# Side-chain swaps in a nanobody against a START-like domain

The target was a START-like domain-containing protein from Bacteroidota.

Target sequence: MGLKKFTGDFEINASKKMLYPYISTASGLSQWFADDVNINEDKEYNFIYDEEDHPAIMAGHRVNQFVKFEFPEEGEEDDPAYVEIHLDENELTQSMYMKVVDYSDFEDEQEQYEVWEGLINNLKEIVGG

Starting nanobody, numbered sequentially along the chain: DVQLVESGGGLVQPGGSLRLSCAASGFTSIFSTLGWFRQAPGKEREFIGAILVINDKPFYAISEKGRFTISRDNSKNTLYLQMNSLRPEDTAVYYCAKGSPFAPRSSERYRYWGQGTLVTVSS

Computed backbone of the complex, before any changes:
Amino acid sequence: MGLKKFTGDFEINASKKMLYPYISTASGLSQWFADDVNINEDKEYNFIYDEEDHPAIMAGHRVNQFVKFEFPEEGEEDDPAYVEIHLDENELTQSMYMKVVDYSDFEDEQEQYEVWEGLINNLKEIVGG
Amino acid sequence: DVQLVESGGGLVQPGGSLRLSCAASGFTSIFSTLGWFRQAPGKEREFIGAILVINDKPFYAISEKGRFTISRDNSKNTLYLQMNSLRPEDTAVYYCAKGSPFAPRSSERYRYWGQGTLVTVSS
């Protein structure tokens, strides 16, 4: 079964500096994105959803701009599933956006959007009150 | 420990209605999907629909065309499946399941399963 790329844009009323720790640290991600996130001394991540382990690698990052996590057990060795989260500001409107890329075997894009919307709403409650 | 117990199955005439319940316990995570599947004799398990715990949004198999409704009473952690306009083809064992929100339609993403409740649609 092939993986598909989803993209979504979510407006959020918080700065890049405020948001970056929530997308880039185990403790930050644990507050909105998963039940728990652990990182070992080899910088290997484990995202825990309902007691299920989802090992991950931070494949890319730039402070206050983006992170990318690859999930090597999800997909093929040469084509792993991944999530990118980008922090973008529209300079014309001064609106802050979280842009997500989700490369996975999720079948229905509208359902995938609803999952992401739920996750982002959790984060909004934490950062924007 | 996660436990899922279905109830409400039985014999019903074509055109009738039936409401299934699933008592779910042993978990508190909002990063869960609660789903309904069914399996007719000699067939693979078939996805009926699911509800995301994070936002209580239900999703349905494309083929269900509005005959079935999924809801949840989160105060009791009970999942419901309301089935209307039942047909003999709906005869199956109906399963409640709990799993990951990332692929709610895929049975392999559901780690916990109930024992099932039999629904028979026959005149």
């Amino acid at each position: 079964m092939g993986l598909k790329k989803f993209t979504g844009d979510f407006e959020i009323n918080a700065s890049k500096k405020m948001l970056y720790p929530y997308i880039s640290t185990a403790s930050g991600l644990s507050q909105w994105f998963a039940d728990d996130v652990n990182i070992n001394e080899d910088k290997e991540y484990n995202f825990i959803y309902d007691e299920e382990d989802h090992p991950a690698i931070m494949a890319g990052h730039r402070v206050n701009q983006f992170v990318k996590f690859e999930f090597p057990e999800e997909g093929e060795e040469d084509d792993p599933a991944y999530v990118e989260i980008h922090l973008d500001e529209n300079e014309l409107t001064q609106s802050m956006y979280m842009k997500v890329v989700d490369y996975s075997d999720f079948e229905d894009e509208q359902e995938q959007y609803e999952v992401w919307e739920g996750l982002i709403n959790n984060l909004k409650e934490i950062v924007g009150g | 420990d996660v436990q899922l117990v279905e109830s409400g199955g039985g014999l019903v005439q074509p055109g009738g209605s039936l409401r299934l319940s699933c008592a779910a316990s042993g978990f508190t995570s909002i990063f869960s999907t609660l789903g309904w599947f069914r399996q007719a004799p000699g067939k693979e398990r078939e996805f009926i629909g699911a509800i995301l715990v994070i936002n209580d949004k239900p999703f349905y198999a494309i083929s269900e065309k509005g005959r079935f409704t999924i809801s949840r009473d989160n105060s009791k952690n009970t999942l419901y499946l309301q089935m209307n306009s039942l047909r003999p083809e709906d005869t199956a064992v109906y399963y409640c399941a709990k799993g990951s929100p990332f692929a709610p339609r895929s049975s392999e993403r559901y780690r916990y399963w109930g024992q099932g409740t039999l629904v028979t649609v026959s005149s």

All structures and binding outcomes here were computed, not measured.

## 1. S106N

S106N was worth a look, because it left predicted binding about where it was. Ser106, in CDR3, had no lasting partner, whereas asparagine hydrogen-bonded to the target's Asp105. That bond alone brought no clear benefit, and the starting design remained the parent.

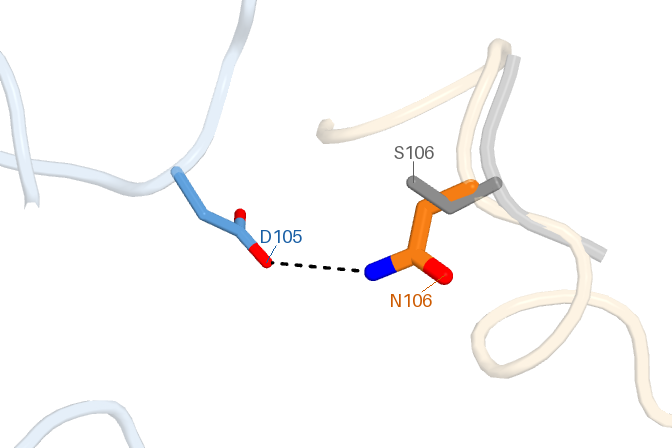
S106N beside target Asp105, with the old side chain gray, the new one orange and the target blue. Only one of the repeated predictions is pictured each time, with dashes for its possible hydrogen bonds; the text follows the consensus of the predictions, so the two can differ.

## 2. S100T and S106N

In silico, the variant combining S100T and S106N improved on the parent's affinity, and both swaps were carried forward. In CDR3, Ser100 had only grazed target Glu52, while threonine settled against target Tyr49. Asn106 again bonded to target Asp105. The binder's Ala103 and Arg109 picked up target Asp105 and Glu74, respectively, although its Ser29 and Pro104 lost some packing. Since S106N alone had been neutral, threonine presumably made the difference here, by itself or together with asparagine.

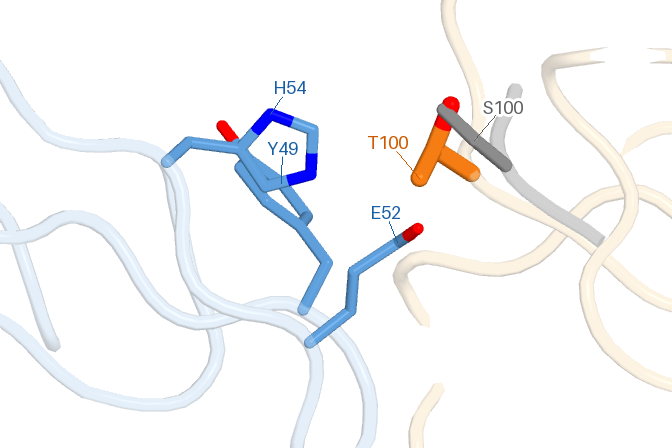
S100T with target Tyr49, Glu52 and His54.

## 3. F27L

Following F27L, the modelled complex was about equally stable, and the parent was kept. Phe27, in CDR1, had merely brushed target Asp50, and leucine made no persistent contact. The binder's Ala103 and Tyr112 gained some packing, to no evident effect. The ring at this peripheral position appeared dispensable.

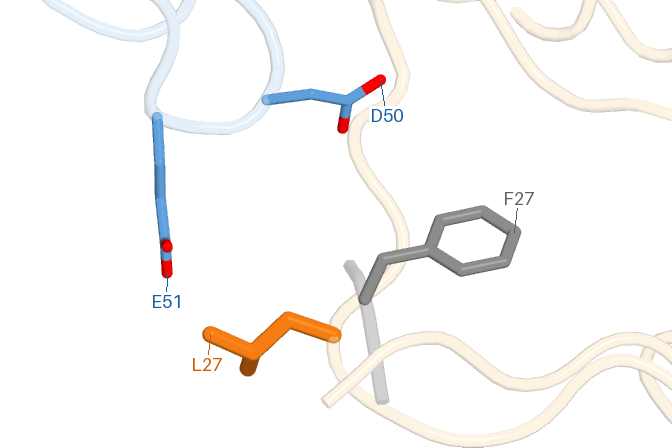
F27L near target Asp50 and Glu51.

## 4. F102M

F102M deserved attention, because it impaired predicted binding. Phe102, in CDR3, had nestled among the target's Tyr49, Val115 and Leu119, and methionine held on to none of them. Both side chains are hydrophobic, so the patch probably needed the broad, rigid shape of a ring, which a flexible chain could not supply. Phenylalanine stayed.

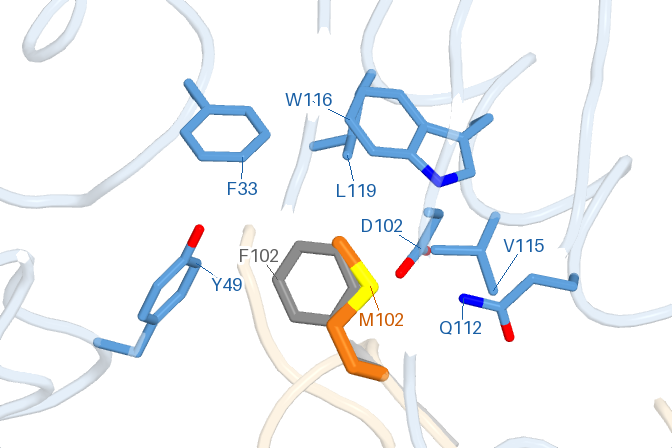
F102M among target residues including Tyr49, Val115 and Leu119.

## 5. S29N and A103H

The computed affinity of the variant with S29N and A103H was on par with the parent's. In CDR1, Asn29 kept serine's hydrogen bond to target Asp35 and added one to Asp50. In CDR3, His103 lay against target Asp105 as alanine had, and also bonded to it. Among other shifts, however, binder Asn106 lost its bond to that aspartate, and binder Phe31 slipped off target Phe33 and Tyr49. Gains and losses may have cancelled, and neither swap was kept.

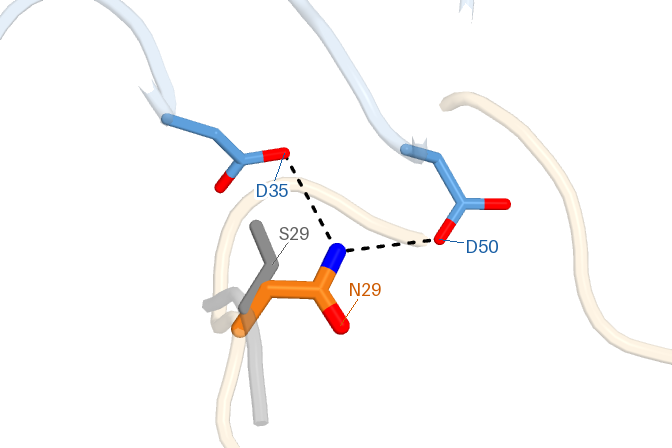
S29N with target Asp35 and Asp50.

## 6. R105F

Following R105F, the complex was predicted to be far less stable. Arg105, in CDR3, had rested against the target's Glu107 and Glu111 and formed a salt bridge with the latter. Phenylalanine retained only the contact with Glu107. Losing the charge pair and setting a nonpolar ring among carboxylates probably explained the large penalty, and arginine was retained.

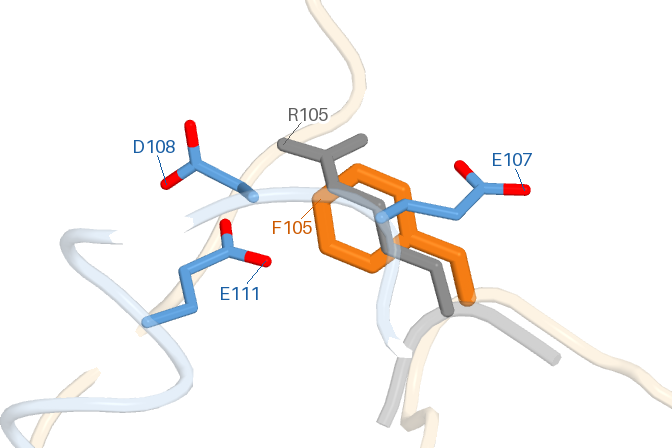
R105F beside target Glu107, Asp108 and Glu111.

## 7. N106Y

N106Y merited a look, because it weakened binding in the model. Tyrosine gave up asparagine's hydrogen bond to target Asp105 and only skimmed target Met1, while the bridge from binder Arg109 to target Glu74 disappeared. Serine had done about as well as asparagine without that hydrogen bond, so the likelier problem was a bulky ring disturbing this part of CDR3. The swap was dropped.

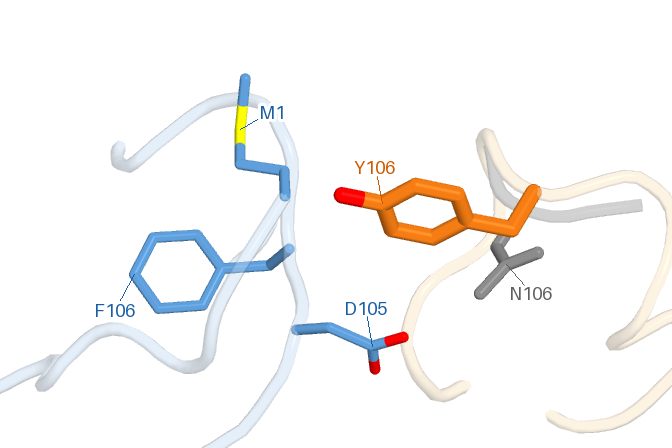
N106Y with target Met1, Asp105 and Phe106.

## 8. P58T

In silico, the P58T variant's affinity rose above the parent's, and it became the new parent. Neither proline nor threonine at this CDR2 position made steady contact with the target. Over in CDR3, Ala103 gained packing against target Phe106 and a backbone hydrogen bond to target Gln112. Removing proline's backbone constraint may have let the nanobody seat differently, but the local contacts offered no explanation.

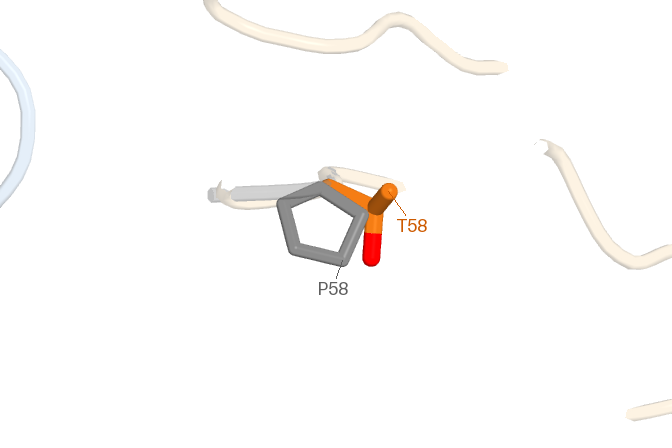
P58T, with no target residue near enough to be drawn.

## 9. N55H

With N55H, the modelled complex became less stable, and the parent stood. Asn55, in CDR2, had sat lightly against the target's Glu114 and Gly118. Histidine bonded to the backbone of the former and pressed on the latter. Meanwhile, binder Pro101 lost target Tyr49, and binder Phe102 traded target Phe33 and Val115 for Phe106. A larger residue against this helix may have levered CDR3 away from better contacts.

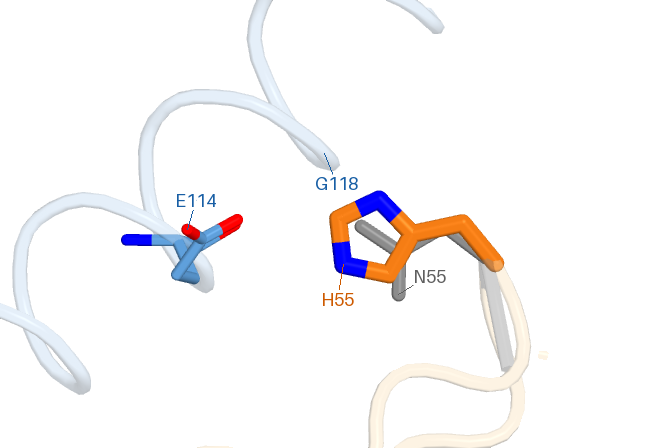
N55H beside target Glu114 and Gly118.

## 10. R109H

R109H was of interest because it reduced predicted binding. Arg109, in CDR3, had formed salt bridges with the target's Glu74 and Asp105. Histidine, shorter and mostly neutral, managed only packing and a hydrogen bond with Asp105, and binder Ala103 lost its backbone bond to target Gln112. This acidic surface seemed to favor arginine's reach and charge, and the swap was set aside.

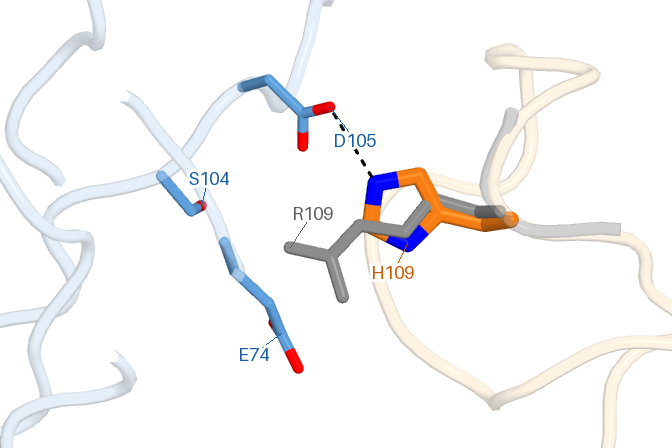
R109H with target Glu74, Ser104 and Asp105.

## 11. R111K

The R111K variant's calculated affinity roughly matched the parent's. At this CDR3 position, lysine leaned on target Glu52 just as arginine had. Either long, positive side chain apparently sufficed, with no special need for the guanidinium group. The parent kept its arginine.

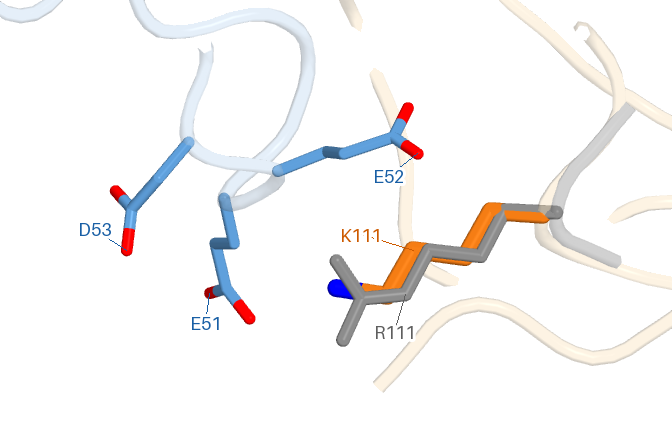
R111K near target Glu51, Glu52 and Asp53.

## 12. F31V and N106E

Following F31V and N106E, the predicted complex was less stable, and neither was kept. Phe31, in CDR1, had spanned the target's Trp32, Phe33, Ala34, Asp35, Tyr49 and Leu119, of which valine reached only Tyr49 and Leu119. In CDR3, Glu106 lost asparagine's bond to target Asp105 and put a negative charge near target Glu107. An underfilled hydrophobic site and charge repulsion were both plausible causes, and this variant could not separate them.

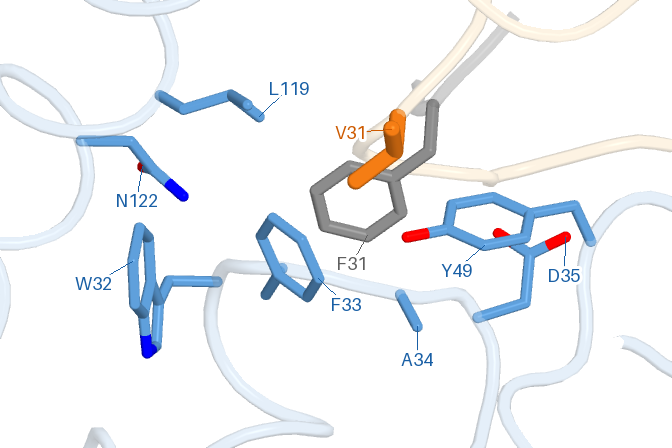
F31V among target residues including Trp32, Phe33, Tyr49 and Leu119.

## 13. P104V

P104V was worth examining, because it improved predicted binding, and it was carried forward. Pro104, in CDR3, had made only glancing contact with the target's Glu111 and Gln112, whereas valine packed against target Phe106. Binder Phe102 also reached that ring, and binder Tyr112 gained contact with target Asp50, although the binder's Leu52 and Ala103 lost packing. A branched hydrophobic side chain on a freer backbone probably fitted the loop more snugly around the target's phenylalanine.

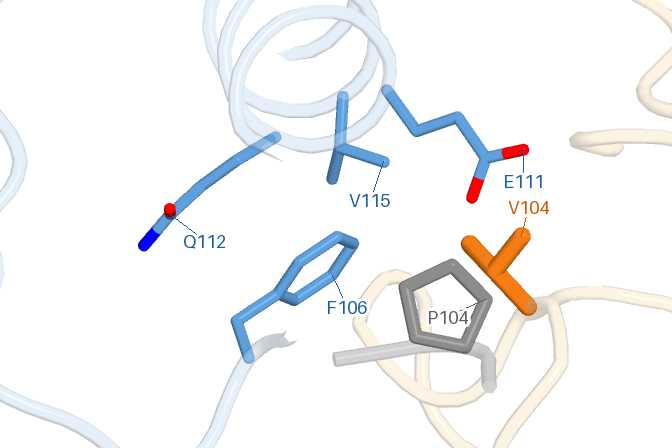
P104V with target Phe106, Glu111, Gln112 and Val115.

## 14. T100S

In silico, the T100S variant's affinity was level with the parent's. Serine now lay against target Tyr49, as threonine did. The binder's Asn106 and Arg109 engaged target Glu107, while its Tyr112 lost a bond to the backbone of target Asp50. Threonine stayed, but its extra methyl group seemed unnecessary here, suggesting that its earlier benefit depended on the surrounding sequence.

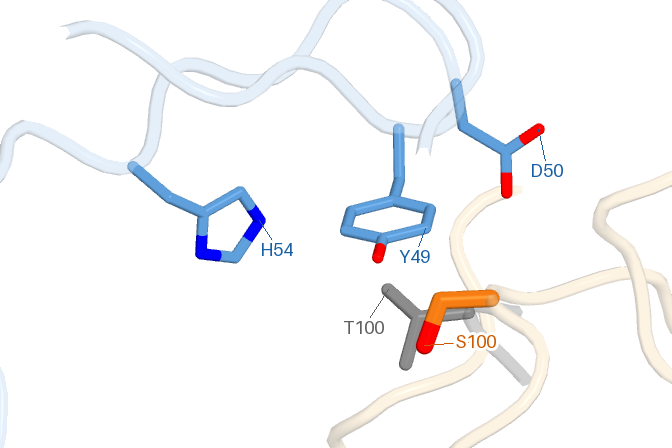
T100S beside target Tyr49, Asp50 and His54.

## 15. F59K and Y112R

After F59K and Y112R, the computed complex was less stable, and the parent was unchanged. Phe59, in CDR2, had lain across the target's Glu111 and Glu114. Lysine still touched Glu111 and formed a salt bridge with Glu114, while binder Lys57 switched its bridge from that residue to target Glu117. In CDR3, Arg112 preserved tyrosine's contacts with target Asp50 and added a salt bridge. The new charge pairs perhaps failed to repay the cost of shedding water and losing aromatic surface, but neither swap could be blamed individually.

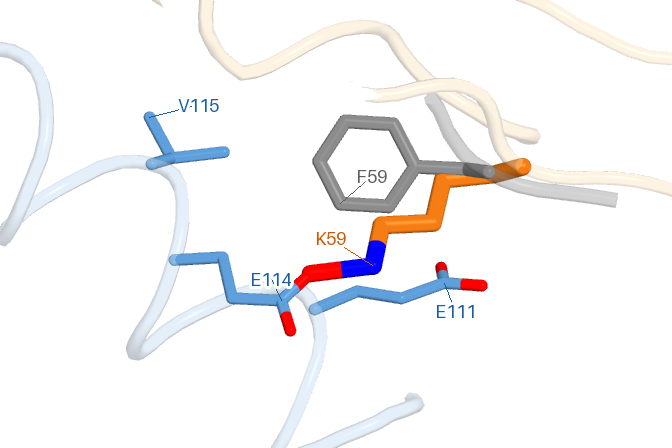
F59K with target Glu111, Glu114 and Val115.

## 16. N55L

N55L warranted a look, because it severely impaired predicted binding. Asparagine had scarcely reached target Gly118, whereas leucine sat against it. Elsewhere, the binder's Leu52 and Arg111 gained packing and its Tyr112 lost some. As with histidine, more bulk against this helix appeared unwelcome, and leucine may have fared worse because its side chain cannot hydrogen-bond. The contacts alone did not explain so large a drop. Asparagine remained.

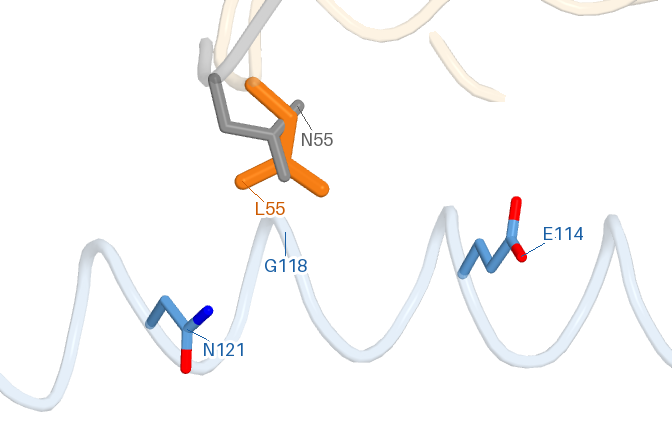
N55L near target Glu114, Gly118 and Asn121.

## 17. K57T

The K57T variant's modelled affinity was on par with that of the parent, which was retained. In CDR2, threonine preserved lysine's packing against target Glu114 but lost the salt bridge. That charge pair probably contributed little, as is common where water competes for both partners.

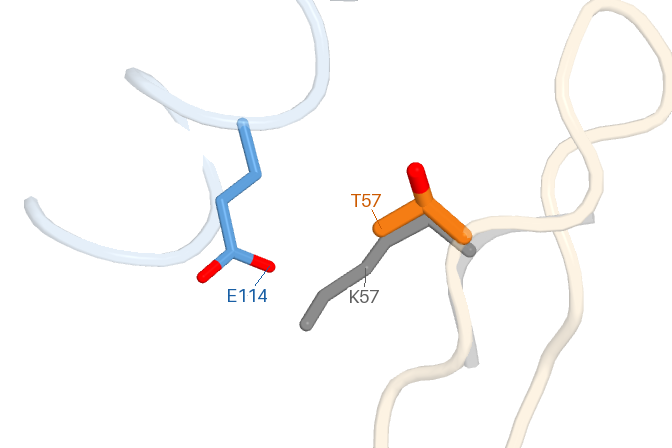
K57T beside target Glu114.

## The best design and what the target wants

The best design was variant 13, which carried P58T, S100T, P104V and S106N and was predicted to bind far better than the start, with a confidently modelled interface.

Final sequence: DVQLVESGGGLVQPGGSLRLSCAASGFTSIFSTLGWFRQAPGKEREFIGAILVINDKTFYAISEKGRFTISRDNSKNTLYLQMNSLRPEDTAVYYCAKGTPFAVRNSERYRYWGQGTLVTVSS

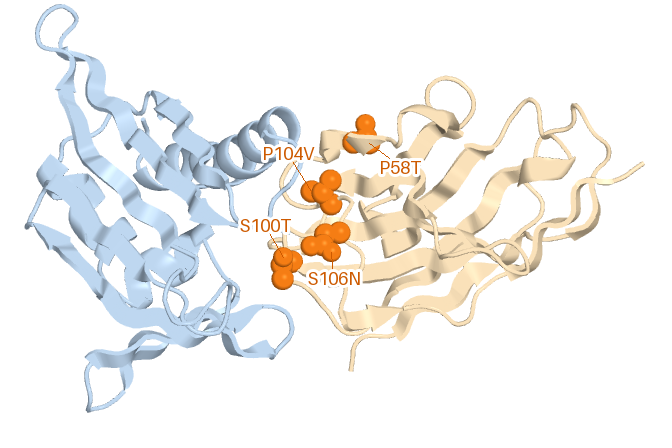
The final complex, with the target pale blue, the binder pale orange and side chains that differ from the start as orange spheres.

The predictions favored a hydrophobic center with positive charges at specific points around it. The binder's Phe31 and Phe102 together covered the target's Trp32, Phe33, Tyr49, Val115, Trp116 and Leu119, with binder Ile54 alongside and Val104 against target Phe106. The case for an aromatic ring was direct at position 102, but rested on paired swaps at 31, 59 and 112. On the acidic rim, the models preferred arginine at binder positions 105 and 109, paired with target Glu111 and Asp105, respectively. They also favored small polar residues at 55 and 106, and threonine over proline at 58, while binder positions 27, 57, 100 and 111 tolerated the alternatives tried.

The predictions argued most strongly against a nonpolar ring in place of the binder's Arg105 and against leucine at 55. They also disfavored a flexible chain at 102, histidine at 55 or 109, and a bulky ring or possibly a negative charge at 106. An extra hydrogen bond or salt bridge was no guarantee of better predicted binding, particularly when existing contacts were lost along the way.